Mutating a nanobody against a DUF2190 family protein

The target is a bacterial DUF2190 family protein: MGRQIGEQLAGRSILRLPVAKGTKLVDGDIVALNAEGYAVQASKAADLVAAGAAQEHADNTAGENGDCYVRVQRGVFVLKNEGDIKETDLLKPCYFAGPDSVTLTADGSSVAGKVFAVEGDVVAVDMF

The starting nanobody, numbered sequentially along its chain: EVQLVESGGGLVQAGGSLRLSCVASGITISNRIMAWYRQPPGNERDWVATIMNGQKLYADSVKGRFTVSRDNAKNTLYLQMNSLEPEDTATYYCWDWYKKIWGQGTLVTVSS

Predicted structure:
């Protein structure tokens, strides 16, 4: 039902994740864990694990790995559609194409989540 | 019955600012995916911005210049448009993702 797509999933887990060295995250950024287990901004890169959306600003640009933490909410989030995701792709995995965009093409990237809903240029992506 | 009513459009000089409003009735916007679209004269309707809870997403052409927001107490969606360019000239529509409902639109004209 459409109600579930637009509803806030309040009370879902918020993770406190250590931030990678040299990384700055702002409220609303889509966050992933790198291969070492530290939070970075999502991007088209291999070996990322999607985490969710940052709930605060965290600036580790001058620090070492884990010198600060960021609260990240798990849930459903909207990302830009690279143009290849259709409503018939519901529940299929999609992959990061950039810090706020997704594609069905896996090459050189990591799973962002599952397609939850599609509206043209925008995809709701399930990152539970 | 669900209605979305846009307002705040008008004529503005390039570099200027406008704030558009979309007042909703028949739905509560606080738990919805809401969006702004625009239709330039003689062209297709283009996506501008989407808001879901506190998350905001923007088309590349407006990112950094436009801000979508909402006031849940007034059941109203906003689009703050800064640094307007002639290419921003369009009728702007508010959109409710679930009901698939448009408002009637508000015209923004940006003159050089």

Every structure here is computed, and every change in binding is a model's prediction about the interface rather than a measurement.

Q: What does I33M/L57I/A59F do to the starting nanobody?

A: It is predicted to destabilize the complex greatly, so the starting design remains the parent. In the parent, I33 of CDR1 packs against target I5, G6 and V78. In CDR2, L57 nestles among target V78, L79, K80, D100 and V122, while A59 grazes K80. The variant has no reliable pose. Branching closer to the backbone at 57 or added bulk at 33 or 59 could each spoil the fit.

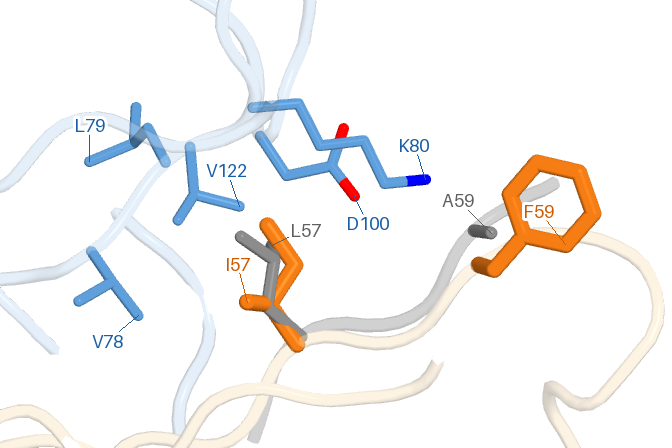
L57I and A59F near target V78, L79, K80, D100 and V122, with old side chains gray, new ones orange and target residues blue. Here and below, any dashes link polar atoms that lie close in one sampled model; the text counts only contacts that most of the models share.

Q: How about L57Y/Y98F, in CDR2 and CDR3?

A: A large destabilization is predicted, and the pair is dropped. Y98, which rests on target G6, loses only a hydroxyl, whereas L57 becomes a long, rigid aromatic. Crowding at 57 seems the likelier problem, though the model cannot place this variant with confidence.

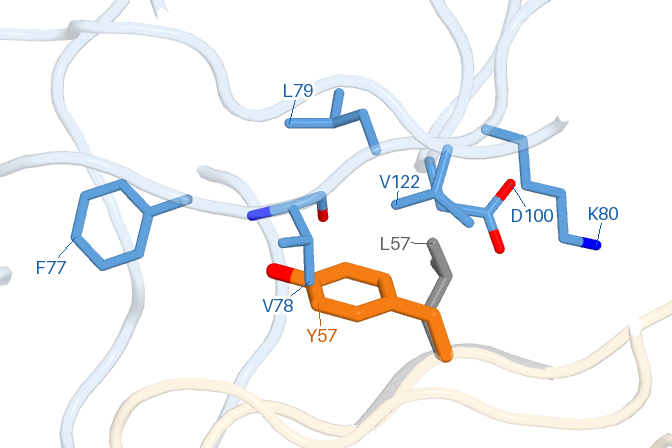
L57Y, overlaid on the parent's pose, with target F77 through K80, D100 and V122.

Q: What follows from N53Q/Q55D, both in CDR2?

A: This pair is predicted to destabilize the complex severely and is not kept. The parent's N53 touches target Q8, and its Q55 lies against target F77 and V78, hydrogen bonding to the V78 backbone. No trustworthy pose emerges. Aspartate is shorter and has no side-chain hydrogen bond donor, so it may be a poor substitute on this hydrophobic strand.

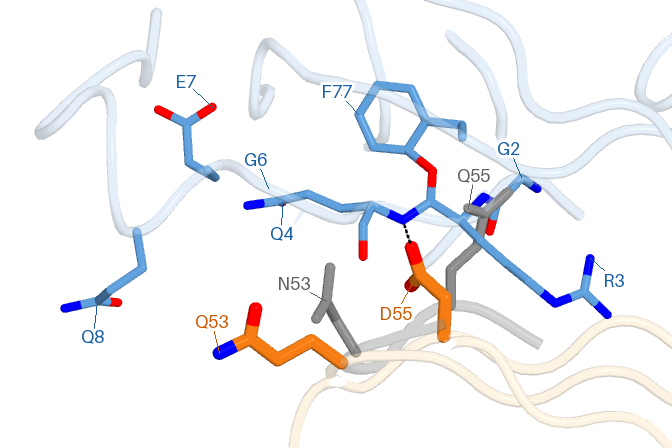
Q55D and N53Q with target R3, G6, E7, Q8 and F77.

Q: What happens with I29L/R32Q in CDR1?

A: The mutations are predicted to stabilize the complex, and this variant becomes the parent. Position 29 makes no consistent contact before or after, and the backbone hydrogen bond from R32 to target G6 disappears with Q32. The contacts do not explain the gain.

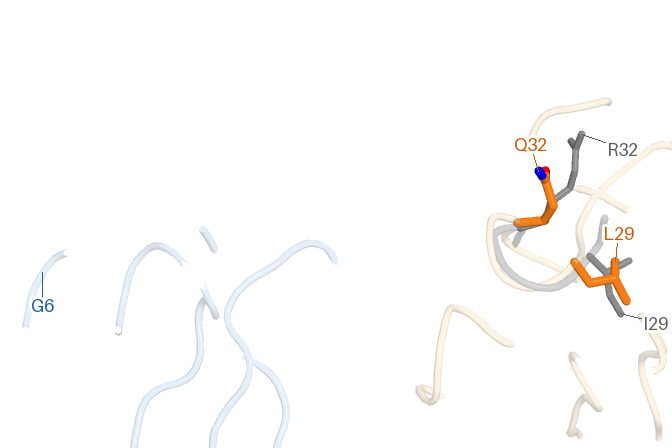
R32Q and I29L with target G6.

Q: And T50I/L57G/Y58F, all in CDR2?

A: The prediction is a much less stable complex, so the parent stays. Its T50 touches target V78, and the backbone of its Y58 hydrogen bonds to target K80. Glycine at 57 removes the side chain that fills the space between target V78, K80 and V122, and it loosens the backbone. That could account for the uncertain pose, although the other mutations may contribute.

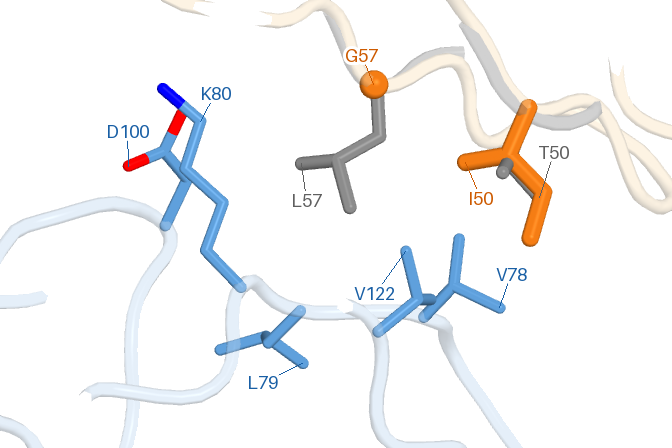
L57G and T50I, overlaid on the parent's pose, with target V78, L79, K80, D100 and V122.

Q: What does Q55E/W97F bring?

A: It is predicted to destabilize the complex sharply and is discarded. W97 in CDR3 spreads across target A117, V118, E119, V122 and V123, a surface that phenylalanine would cover less fully. Glutamate at 55 keeps glutamine's shape but exchanges its neutral amide for a charge beside target F77 and V78. With no dependable pose, either could be responsible.

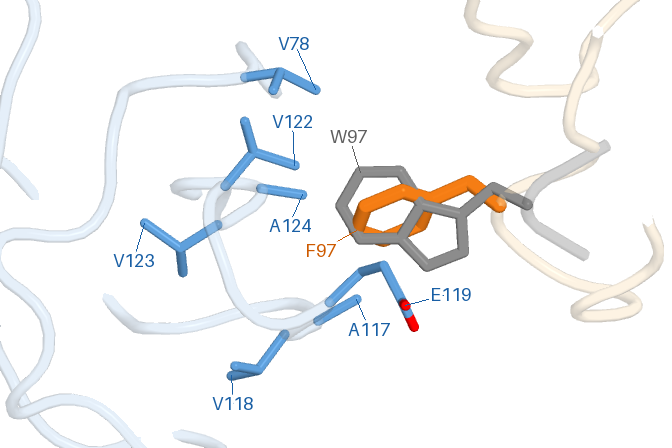
W97F with target V78, A117, V118, E119 and V122 through A124.

Q: How does M52F/Q55M fare in CDR2?

A: It is predicted to destabilize the complex, and the parent is retained. M52 touches target V76 and V78, while F52 touches only V78, and the nanobody's T50 loses its hold on V78. M55 still packs against target F77 and V78, but the hydrogen bond to the V78 backbone is gone. This suggests that position 55 needs a polar tip as well as packing.

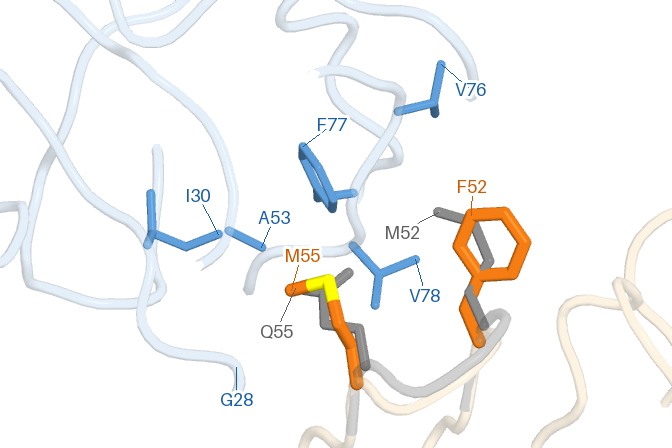
Q55M and M52F with target G28, I30, V76, F77 and V78.

Q: What about Q32R/G54N, which restores the original CDR1 arginine and alters CDR2?

A: The model predicts a stabilized complex, and both mutations pass into the new parent. Position 32 has no steady contact either way. G54 had none, but N54 packs against target D27 and G28 and hydrogen bonds to D27 and the backbone of target A54. A small amide suits such a polar edge and plausibly explains the gain, though it is not tested alone. Elsewhere, I33 gains contact with target V78 and K100 with target E119, while T50 leaves V78 and M52 leaves V76.

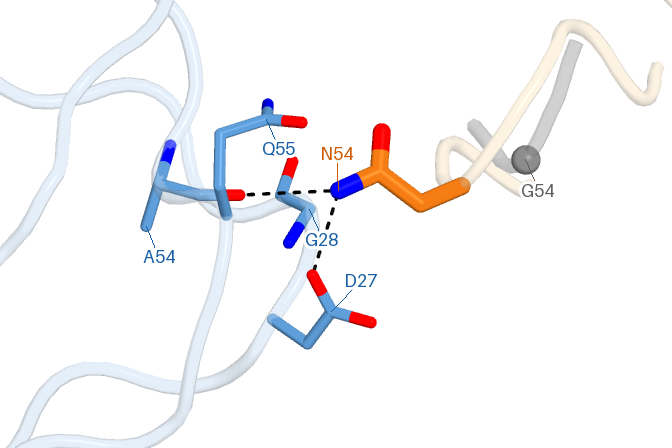
G54N with target D27, G28, A54 and Q55.

Q: What is the effect of the neighboring mutations L57F/Y58L?

A: They are predicted to destabilize the complex heavily and are set aside, with no reliable pose to inspect. Y58 binds target K80 through its backbone, which leucine could also do. A phenyl ring at 57, however, may not fit where leucine sits among target V78, L79 and V122.

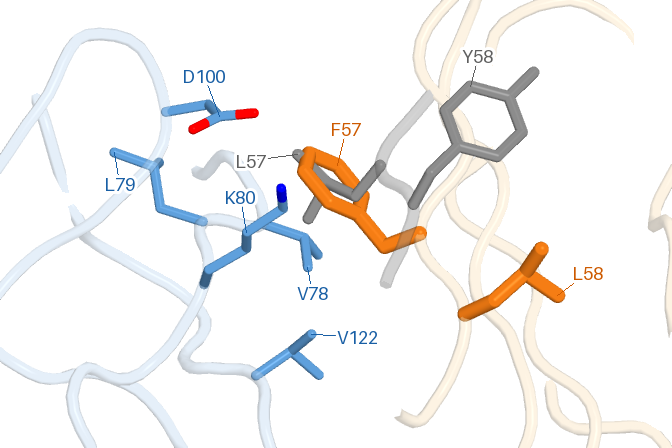
L57F and Y58L with target V78, L79, K80, D100 and V122.

Q: What if Y58L comes with a CDR1 mutation, as I33V/Y58L?

A: Predicted stability is essentially unchanged, and the parent stays. The shorter V33 only brushes target V78. The nanobody's K100 loses its packing on target E119, and L58 keeps the backbone hydrogen bond to target K80. Since Y58L is tolerated here, L57F is the likely cause of the previous round's loss.

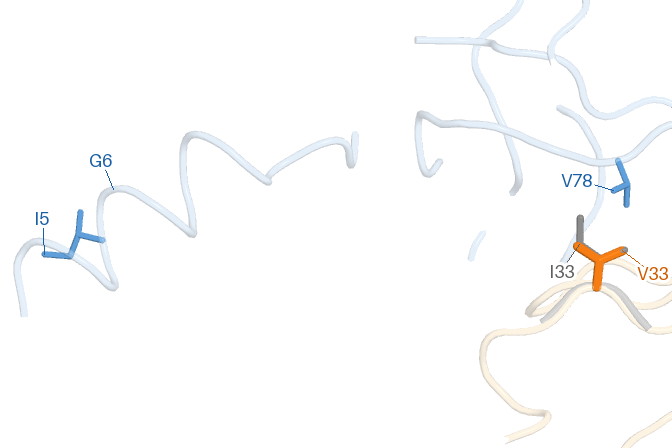
I33V with target I5, G6 and V78.

Q: Where does M34L/N54F/Y98F lead, with a mutation in each CDR?

A: It is predicted to destabilize the complex greatly and is not carried forward. Positions 34 and 98 make no steady contact before or after. F54 packs against target G28, A53, Q55 and F77, but gives up the hydrogen bonds to target D27 and A54. M52 regains target V76, and T50 loses target V122. New hydrophobic packing apparently does not replace the amide's bonds, although the other mutations could act indirectly.

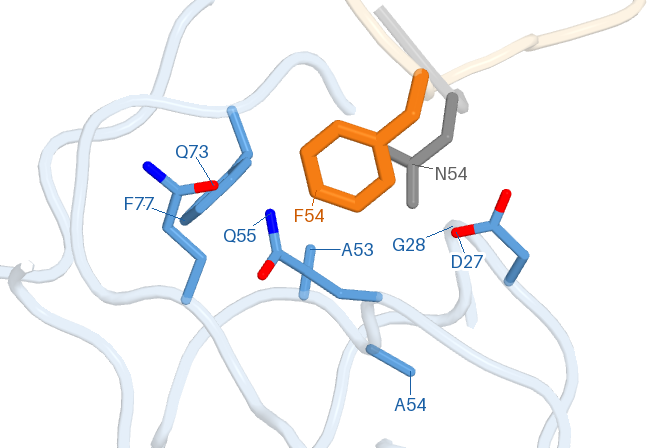
N54F with target D27, G28, A53, A54, Q55 and F77.

Q: What comes of N53S/N54S/Y58R in CDR2?

A: Strong destabilization is predicted, the pose is uncertain, and the parent stands. N53 has no steady contact in this parent. Serine at 54 is polar but may be too short to bridge target D27 and A54, while arginine at 58 adds positive charge near the backbone bond to target K80. These effects cannot be separated.

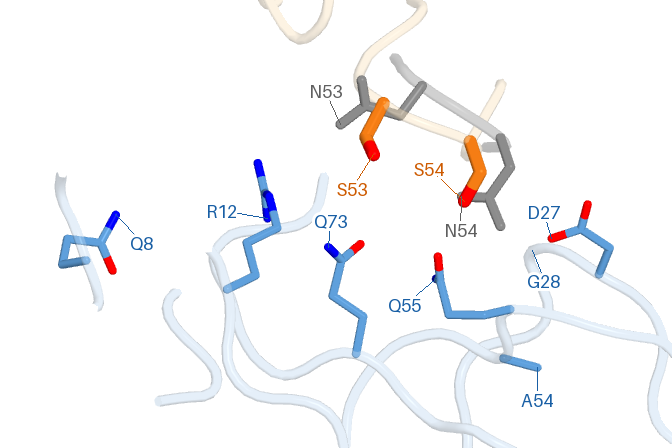
N54S and N53S with target Q8, D27, G28, A54 and Q55.

Q: How does the complex respond to I33M/Y58R/K100E?

A: It is predicted to be far less stable, so these mutations are dropped. M33 still packs against target V78, and R58 keeps the backbone bond to target K80. In CDR3, however, K100 forms a salt bridge with target E119, and E100 makes no steady contact, as might be expected of like charges. Framework K63 also moves away from target K80 and loses its salt bridge to target D100, and T50 loses target V122. The broken charge pairs are a reasonable explanation.

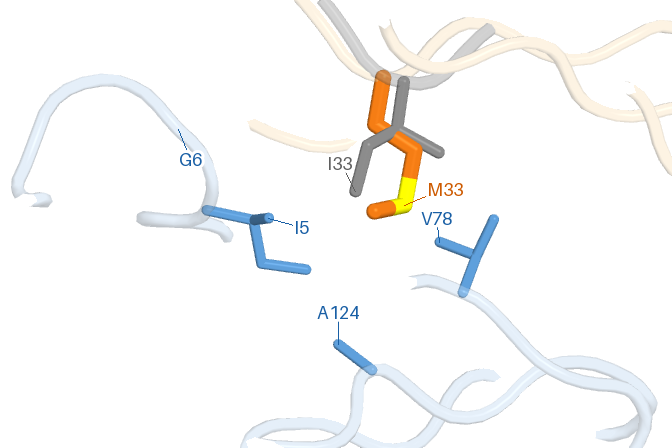
I33M with target I5, G6, V78 and A124.

Q: And N54K/Q55H, side by side in CDR2?

A: This pair is predicted to destabilize the complex severely and is left behind. The model finds no convincing pose. Lysine could in principle pair with target D27, but it is much longer than asparagine, and histidine may not reach the target V78 backbone as glutamine does. Geometry may matter more here than a matching charge.

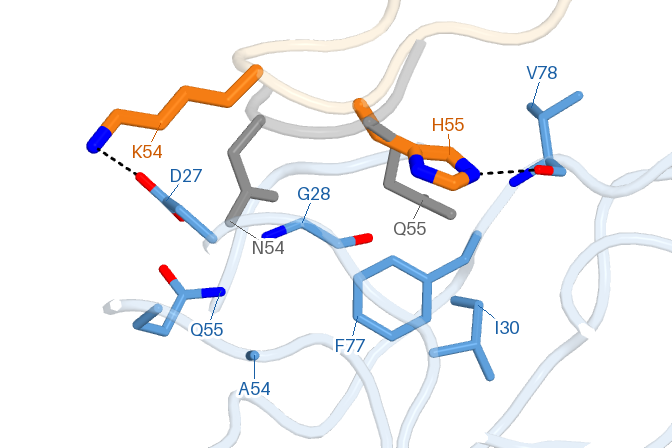
Q55H and N54K with target D27, G28, A54, Q55, F77 and V78.

Q: What does S30E/M52F/Y98D do across the three CDRs?

A: It is predicted to stabilize the complex and becomes the parent. Position 30 stays clear of the target. F52 keeps methionine's contacts with target F77 and V78 and adds G6, and D98 lightly touches target R3 and I5, where Y98 had no steady contact. The ring may fill the space better, and the acid may benefit from the nearby arginine. M52F was also in a destabilizing pair with Q55M, so either Q55M caused that loss or F52 depends on its surroundings.

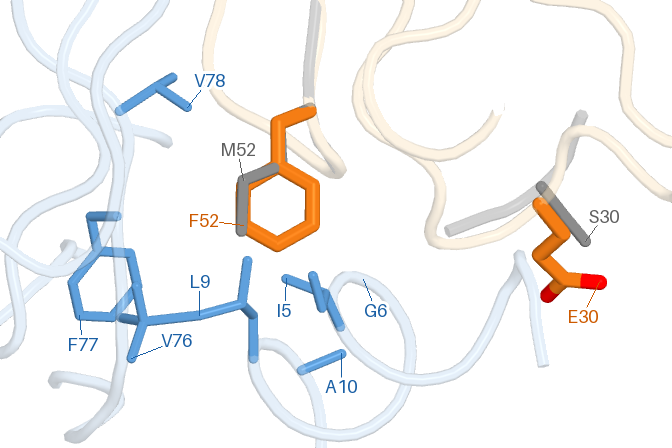
M52F and S30E with target I5, G6, V76, F77 and V78.

Q: What happens when N31D/L57D puts aspartates in CDR1 and CDR2?

A: A large destabilization is predicted, so the parent is kept. N31 only skims target G6 and E7, and D31 could be repelled by the latter. D57 would put a charge against target V78, L79 and V122, close to the acidic target D100. Nearby target K80 seems not to compensate, though the pose is too uncertain to tell.

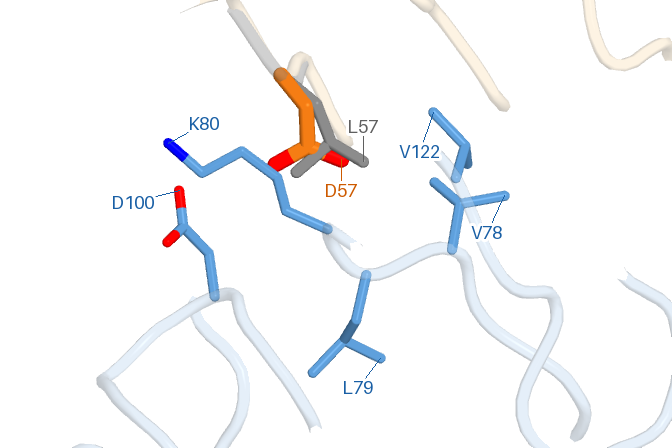
L57D, overlaid on the parent's pose, with target V78, L79, K80, D100 and V122.

Q: How does L57T/W95Y turn out?

A: It is predicted to destabilize the complex greatly and is not adopted. T57 hydrogen bonds to the target V78 backbone and touches L79 and K80, but no longer reaches target D100 or V122. In CDR3, Y95 trades tryptophan's packing on target E119 for a hydrogen bond. T50 shifts from target V122 to V78, F52 shifts from V78 to V76, and Y58 loses its bond to K80. The new hydrogen bonds apparently cannot make up for the disturbed packing.

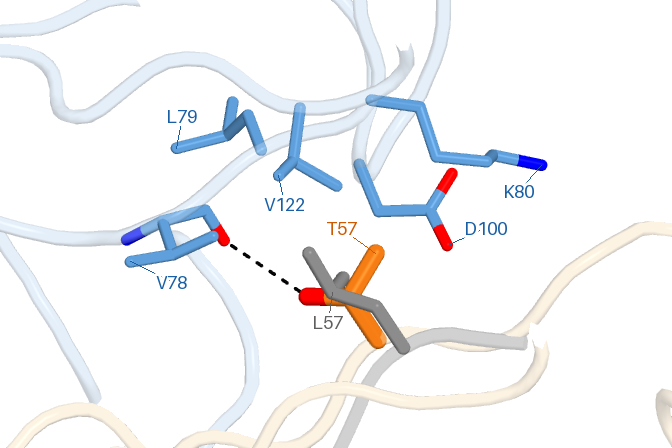
L57T with target V78, L79, K80, D100 and V122.

Q: What about T50A/Y58K/D98S?

A: The set is predicted to destabilize the complex, and the parent remains. A50 hardly reaches target V122, which threonine packs against, and S98 loses the light contact with target R3 and I5. K58 keeps the backbone bond to target K80, but K63 draws away from K80 and loses its salt bridge to target D100. The same happens in the round combining Y58R with K100E, hinting that a positive charge at 58 displaces K63.

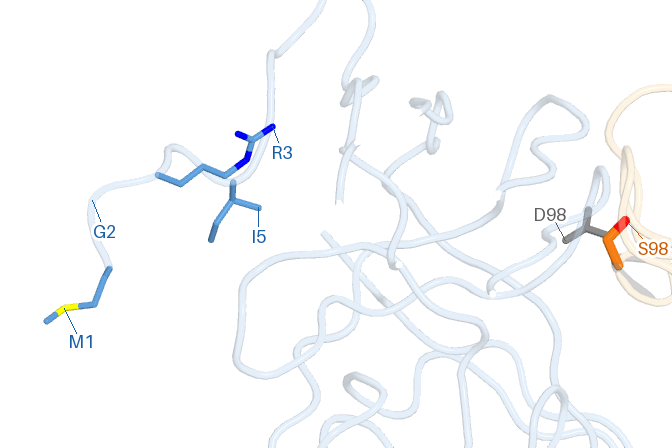
D98S with target M1, G2, R3 and I5.

Q: What is the result of R32N/N54P/D98I?

A: Destabilization is predicted, and the mutations are not kept. Position 32 stays out of steady contact, I98 packs against target I5, and T50 loses target V122. P54 still rests on target D27 and G28, but proline has no hydrogen bond donor, and the bonds to target D27 and A54 vanish. As with F54, packing alone seems insufficient at this position.

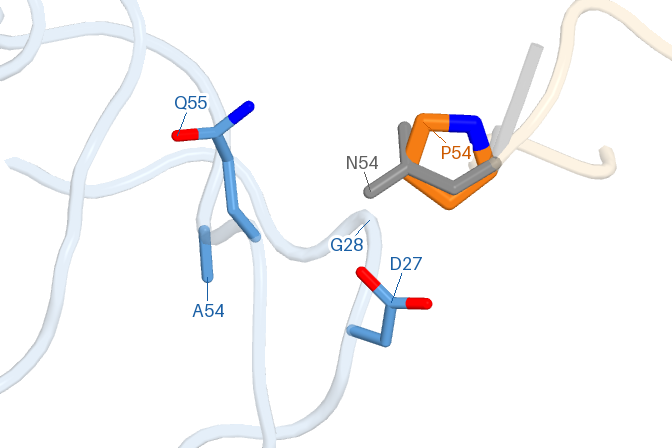
N54P with target D27, G28, A54 and Q55.

The best design overall is the parent produced by S30E/M52F/Y98D. It differs from the start by I29L/S30E/M52F/G54N/Y98D, has a confidently modelled interface, and is predicted to form a much more stable complex.

Its sequence is: EVQLVESGGGLVQAGGSLRLSCVASGITLENRIMAWYRQPPGNERDWVATIFNNQKLYADSVKGRFTVSRDNAKNTLYLQMNSLEPEDTATYYCWDWDKKIWGQGTLVTVSS

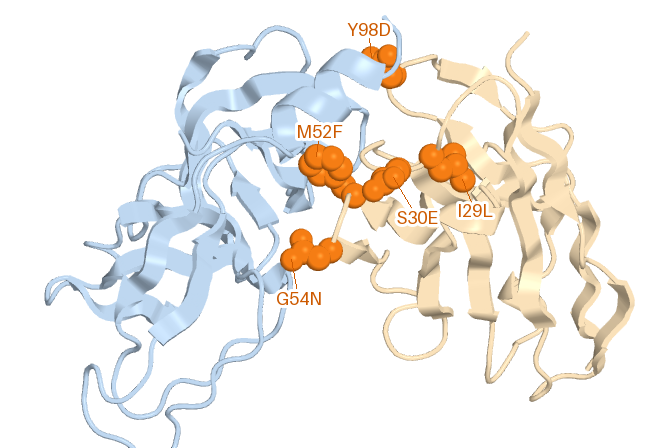
The final complex, with the target pale blue, the nanobody pale orange and the side chains that differ from the start shown as orange spheres.

So what does this target want from a binder? Because mutations always come in groups, preferences at single positions are inferences. The predictions favor a CDR2 fitted closely to the target strand from F77 to K80. They favor leucine at 57, where every variant with a larger, smaller, differently branched or charged residue fares far worse. They also favor neutral amides at 54 and 55: asparagine to bond with target D27 and the A54 backbone, and glutamine to bond with the V78 backbone. Phenylalanine suits 52 when those amides are present, and position 58 contributes through its backbone, accepting leucine as well as tyrosine.

Around this core, the favored design covers target A117 to E119 and D121 to V123 with the tryptophans W47, W95 and W97, supported by T50 on V122 and I33 on V78. It pairs the nanobody's D60 with target K80, K63 with target D100, and K100 with target E119. The predictions argue against reshaping L57, replacing either amide, shrinking the CDR3 tryptophans, placing a positive charge at 58 or reversing the charge at 100.